Side-chain swaps in a minibinder against a clostridial putative quinol monooxygenase

The target was a putative quinol monooxygenase from Clostridium.

Target sequence: MVTVVAKFTLKEGKNEEFKEVAKELVHKSRQDRGCIAYSLNHDINEENVLSFIEQWESKESIIEHQKTEHFRTLFAKLKKLQQDDDEIEINMYEVIKFN

Starting minibinder: SMRTFYRVLLRLEKKGLLTEEEAGGAFVMGFMLETEIRLMLPPGERRRNRSLLDRFYDKVDKSKDDEKAAETARKIANAESPYEAFGIPEEYVN

Backbone model:
């Protein structure tokens, strides 16, 4: 099980447009094979910072998700709303399972 | 780097050499390659991973002719996979 955190720092005034595009991405991604959870989250301290928090059954599920039409088209749109000089901060974690 | 790669794509788009869809498609193709490398390749193969990423980005980043860079970016955007677009053997990742 893999957790993904994708952090976007947005251009000024772009929060509502980002959320509108992201709504479709979230809804469709939740239907992708191996998606356990997929949410968009506002940073509590930074108004222009939004993060996707995702959980996937496997690394292969993430690869297949990124090949979908909804990812390819919608992710490109979201990237344009990010500040031009910033990279998307992508962190990926294997979940440690406690009983 | 992915940052430099994206900046070149945006510059080509602003000059009218790429459509918005072509620039976006090429960016996502590079992003898919980075994700697959980070998830699927063993940590002990870091030199090979850097070589694959460098080859991908250099096709556009190091081009000295904007029209050639745009032609390459269009091929990337329309490819079925990053491996097809750059002729990278799939066995290098699998």
């Amino acid at each position: 099980m893999v957790t993904v955190v994708a952090k976007f720092t947005l251009k000024e005034g772009k929060n509502e447009e980002f959320k509108e595009v992201a709504k479709e991405l979230v809804h469709k991604s939740r239907q992708d094979r191996g998606c356990i959870a997929y949410s968009l989250n506002h940073d509590i301290n930074e108004e222009n910072v939004l993060s996707f928090i995702e959980q996937w059954e496997s690394k292969e599920s993430i690869i297949e998700h990124q090949k979908t039409e909804h990812f390819r088209t919608l992710f490109a749109k979201l990237k344009k709303l990010q500040q031009d000089d910033d990279e998307i901060e992508i962190n990926m974690y294997e979940v440690i399972k406690f009983n | 780097s992915m940052r430099t790669f994206y900046r070149v794509l945006l510059r080509l788009e602003k000059k009218g050499l790429l459509t918005e869809e072509e620039a976006g498609g090429a960016f996502v193709m590079g992003f898919m390659l980075e994700t697959e490398i980070r998830l699927m390749l063993p940590p002990g193969e870091r030199r090979r991973n850097r070589s694959l990423l460098d080859r991908f980005y250099d096709k556009v980043d190091k081009s000295k002719d904007d029209e050639k860079a745009a032609e390459t970016a269009r091929k990337i955007a329309n490819a079925e996979s990053p491996y097809e677009a750059f002729g990278i053997p799939e066995e290098y990742v699998n």

All structures and effects on binding described here were predicted by computation, not measured in a laboratory.

(1) After M32R, the binder showed a predicted gain in affinity over the starting design. In the second helix, M32 had rested against the target's Q66, K67 and R72. Arginine kept Q66 and K67 but left R72, which formed a salt bridge with the binder's E21. A long side chain with a polar tip may suit this polar patch, although the contacts did not establish why. This candidate became the current lead.

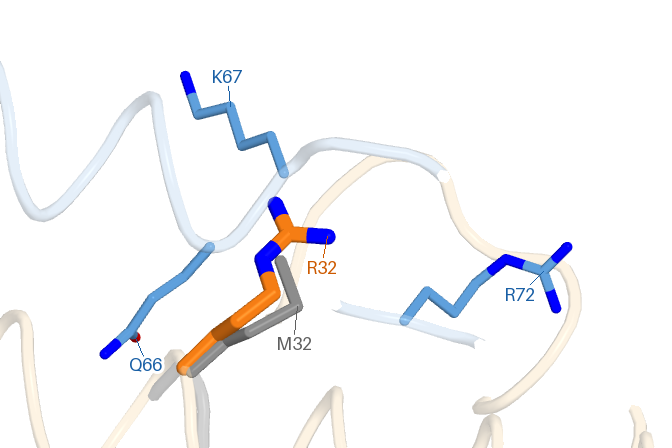
M32R beside the target's Q66, K67 and R72, with the old side chain gray, the new one orange and target residues blue. Dashes in these pictures mark polar contacts in a single prediction; the text goes by what most predictions agree on, which may be fewer bonds.

(2) The binder bearing E20K was predicted to engage the target about as tightly as the current lead. Reversing this charge in the second helix broke a salt bridge to the target's K80, and the E21 bridge to R72 also disappeared. Neither pairing seemed essential, and the swap was not kept.

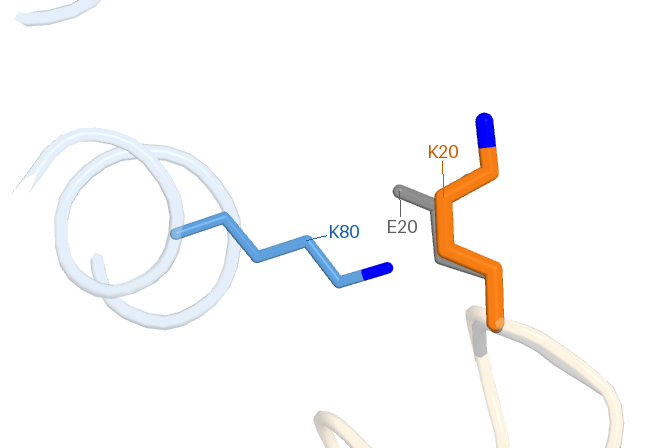
E20K and the target's K80.

(3) With R3V, the modelled grip on the target was about the same. R3, in the first helix, had donated a hydrogen bond to the backbone of the target's D85. Valine could not, but still lay against D85 and E87 in that loop. The hydrogen bond appeared dispensable, and the lead stayed as it was.

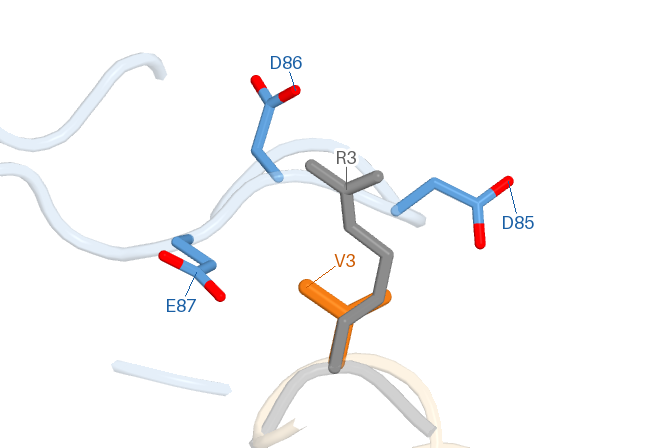
R3V and the target's D85, D86 and E87.

(4) Given R32D, the binder was expected to bind less well. Aspartate formed a salt bridge with the target's R72, displacing the binder's E21, and the binder's E36 paired with K67. However, the short side chain gave up arginine's packing against Q66 and K67, which was probably worth more than matching the local positive charge. Arginine was retained.

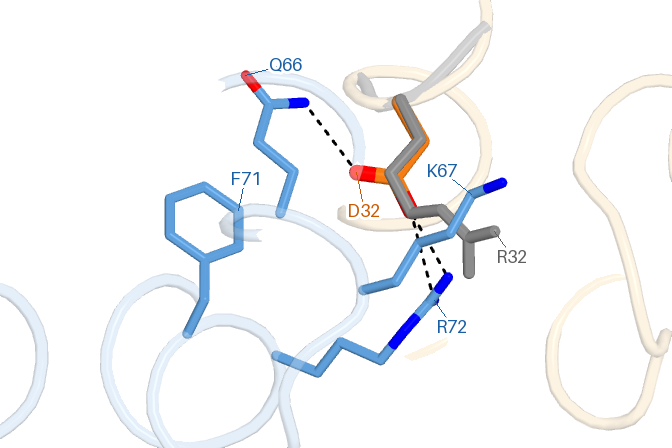
R32D and the target's Q66, K67, F71 and R72.

(5) R32P brought a large predicted loss in affinity relative to the current lead. Proline still touched the target's Q66 and K67, but the binder's F27 lost the target's F75, and V28 lost F71. Proline lacks the amide hydrogen that a helix needs, so it may have distorted the second helix and loosened this hydrophobic packing. Contacts gained elsewhere did not compensate, and the swap was discarded.

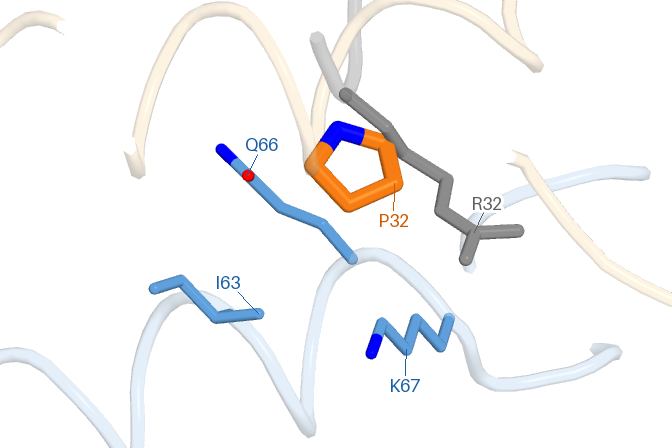
R32P and the target's I63, Q66 and K67.

(6) The E21Q candidate was computed to hold the target about as tightly as the current lead. Neutral glutamine in the second helix only grazed the target's R72, where glutamate had formed a salt bridge. This suggested that the bridge was a minor contributor and did not by itself explain the benefit of M32R. The lead was unchanged.

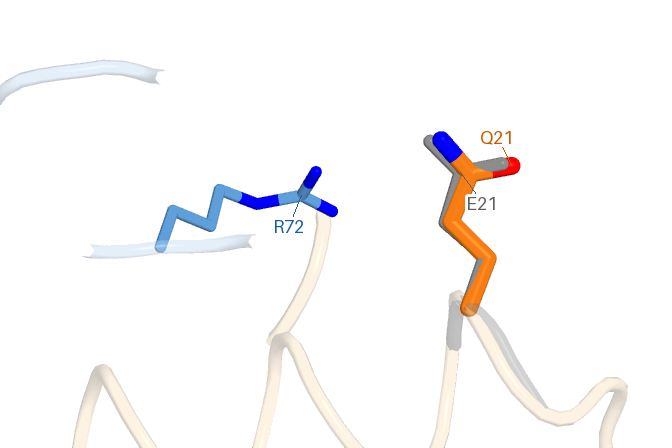
E21Q and the target's R72.

(7) With E36Q, the predicted grip was neither better nor worse. Glutamine packed against the target's helical I63 just as glutamate had. The two are similar in size and shape, so this second-helix contact apparently did not depend on charge. The swap was not adopted.

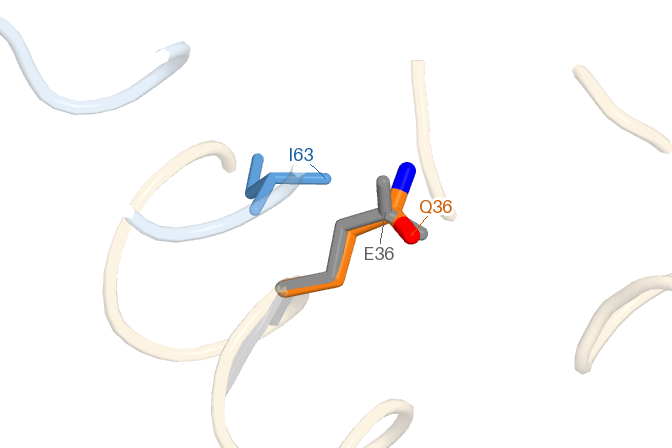
E36Q and the target's I63.

(8) Given T35S, the binder was expected to bind no differently. Serine preserved the hydrogen bond from the middle of the second helix to the target's Q66. Threonine's packing against Q66 was lost, as was that of the binder's R38 against the target's M92. A hydroxyl seemed sufficient here, though threonine stayed in the lead.

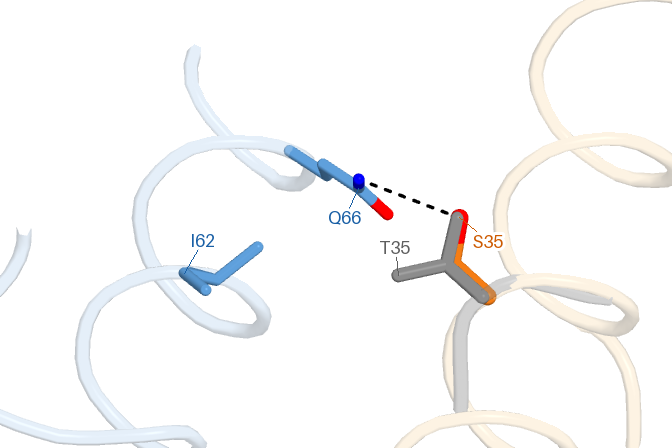
T35S and the target's I62 and Q66.

(9) After E13D, predicted affinity was on a par with the current lead. E13 had reached from the first helix to form a salt bridge with the target's K80, whereas the shorter aspartate made no lasting contact. The binder's E20 still paired with K80, which may have cushioned the loss. Glutamate was retained.

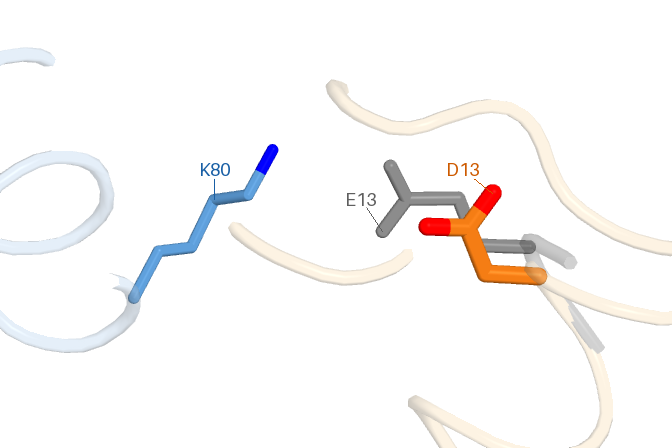
E13D and the target's K80.

(10) The binder bearing R74K engaged the target about as tightly as the current lead in the prediction. This position, in the binder's fourth helix, made no persistent contact with either side chain. Exchanging positive residues away from the interface offered little to gain, and the lead stood.

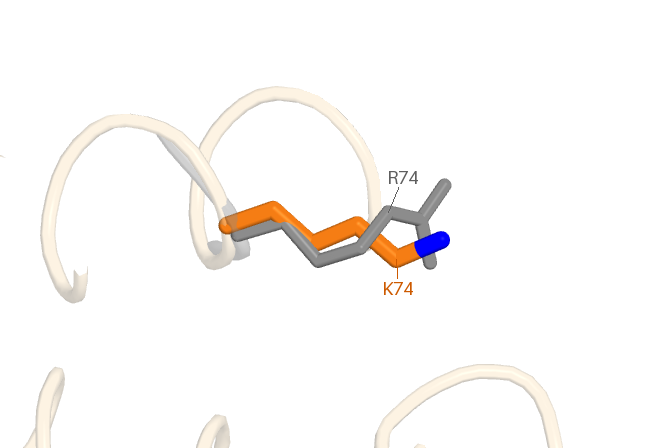
R74K, with no target residue near enough to be drawn.

(11) With E20Q, the modelled grip was essentially unchanged. Like lysine before it, glutamine gave up the salt bridge and scarcely reached the target's K80. Position 20 thus tolerated negative, neutral and positive residues, perhaps because the binder's E13 remained paired with K80. The swap was set aside.

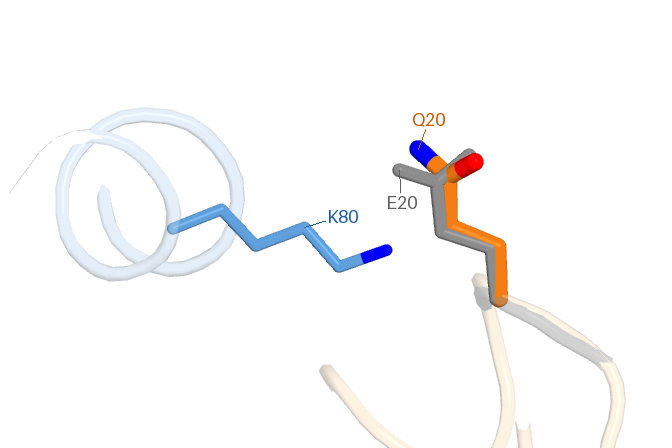
E20Q and the target's K80.

(12) Given L39Q, the binder was expected to bind more weakly. Near the end of the second helix, leucine had packed against the target's K59, I62 and M92, with a backbone hydrogen bond to K59. Glutamine kept only M92, and the binder's M40 moved against those residues. Hydrogen bonds from the binder's T35 to Q66 and from R38 to the I90 backbone were also lost. A polar amide probably suited this largely hydrophobic site poorly and shifted the pose, so leucine stayed.

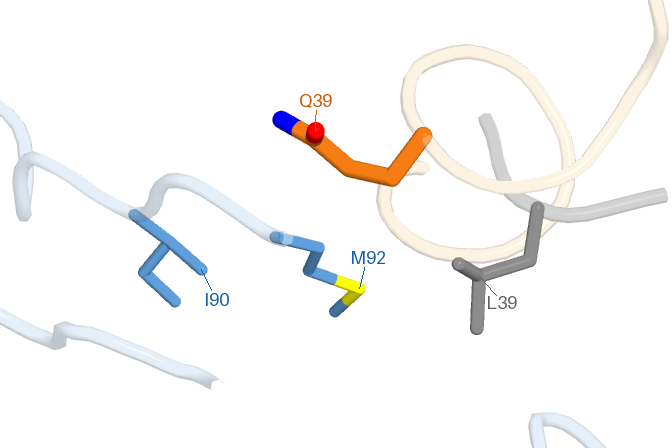
L39Q and the target's I90 and M92, with the old binder superimposed on the new pose.

(13) After E13R, the binder showed a predicted loss in affinity. Arginine forfeited the salt bridge to the target's K80 and found no stable partner. Aspartate had lost the same bridge without penalty, so a positive charge near K80 was the likelier cause, even though one had been tolerated at position 20. The swap was rejected.

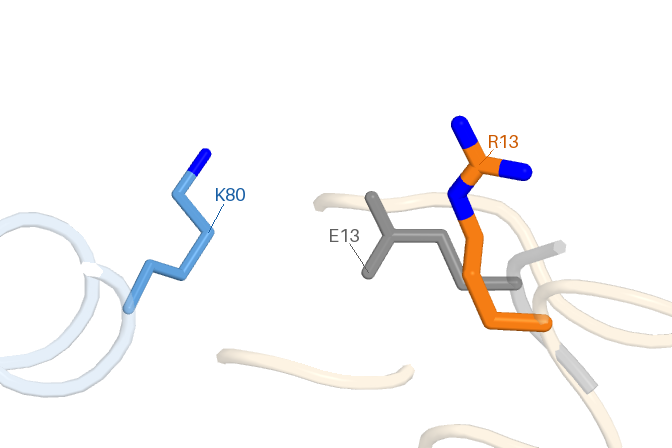
E13R and the target's K80.

(14) The L10M candidate was computed to bind about as tightly as the current lead. Leucine in the first helix had only brushed the target's K80, while the longer methionine packed against it. Added contact with a flexible lysine apparently counted for little, and leucine was kept.

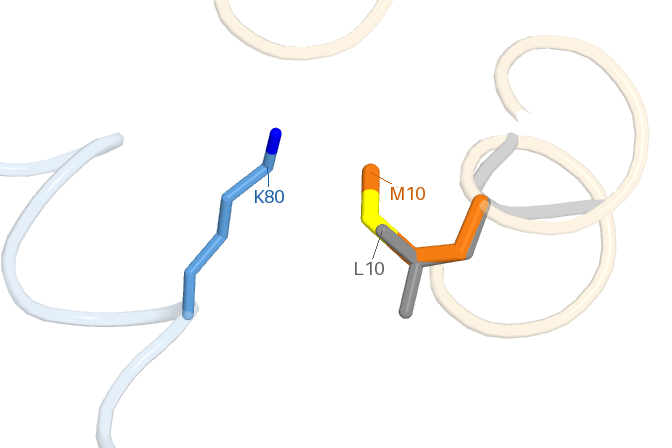
L10M and the target's K80.

(15) With E21N, the predicted grip stayed about the same. Asparagine replaced the salt bridge to the target's R72 with a hydrogen bond. Together with E21Q, this implied that the strength of the interface depended little on how position 21 met R72. The lead did not change.

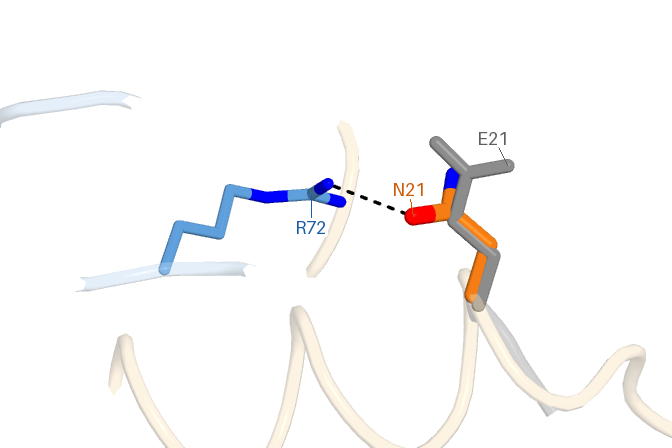
E21N and the target's R72.

(16) Given F27M, the binder was expected to bind worse. The ring of F27, in the second helix, had packed against the target's F75 and K79. Methionine made only glancing contact with these and A76, and new packing of the binder's V28 on F75 did not make up the difference. The site seemed to need a broad, rigid ring rather than hydrophobicity alone, so phenylalanine remained.

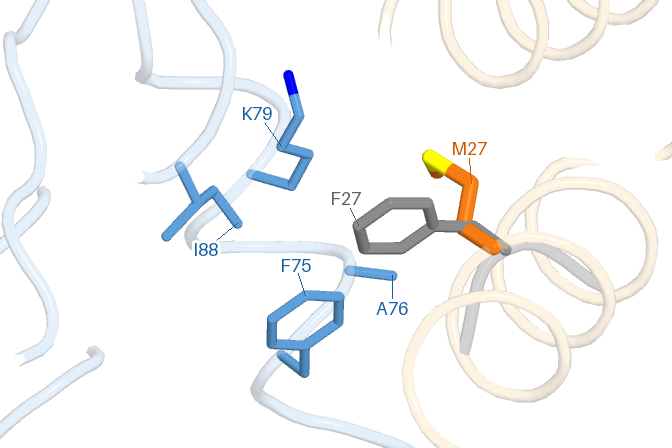
F27M and the target's F75, A76, K79 and I88.

(17) After E36Y, the binder showed a predicted gain in affinity over the current lead. Tyrosine packed against the target's I63, as glutamate had, and the binder's M40 gained contact with K59 and E60. Since removing the charge with glutamine had made no difference, the benefit plausibly came from the ring covering the hydrophobic isoleucine more fully. The swap was kept.

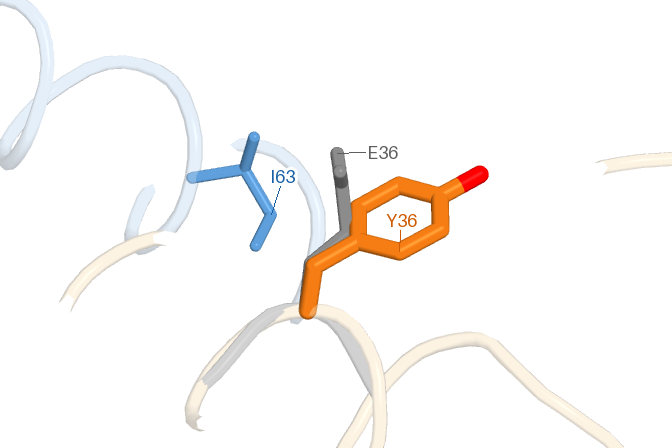
E36Y and the target's I63.

The best design overall carried M32R and E36Y. It was predicted to bind better than the starting design, with a confidently modelled interface.

Final sequence: SMRTFYRVLLRLEKKGLLTEEEAGGAFVMGFRLETYIRLMLPPGERRRNRSLLDRFYDKVDKSKDDEKAAETARKIANAESPYEAFGIPEEYVN

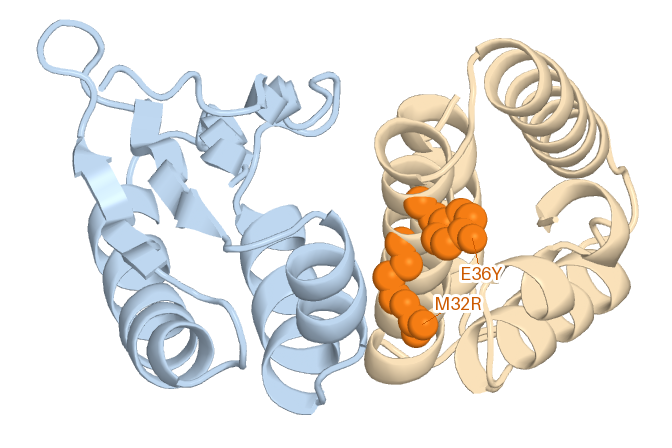
The final complex, with the target pale blue, the binder pale orange and the side chains that differ from the start shown as orange spheres.

Against this target, the predictions favored an intact second helix carrying most of the interface. They preferred an aromatic ring at binder position 27 against the target's F75 and K79, leucine at 39 against I62 and M92, and tyrosine at 36 over I63. At 32 they favored a long side chain lying along Q66 and K67, with arginine the best of those tried. A hydroxyl at 35 maintained the hydrogen bond to Q66. The binder's V28 and F31 packed around the target's F71, and R7 and R38 bonded to D85 and the I90 backbone, but these positions were never varied.

Binder positions 3, 10, 20 and 21 tolerated the swaps tried, and individual salt bridges to the target's K80 and R72 appeared expendable. The predictions disfavored proline at 32 most strongly, and also argued against aspartate there, methionine at 27, glutamine at 39 and arginine at 13. On the whole, they rewarded close packing along the target's helices more than added charge pairs.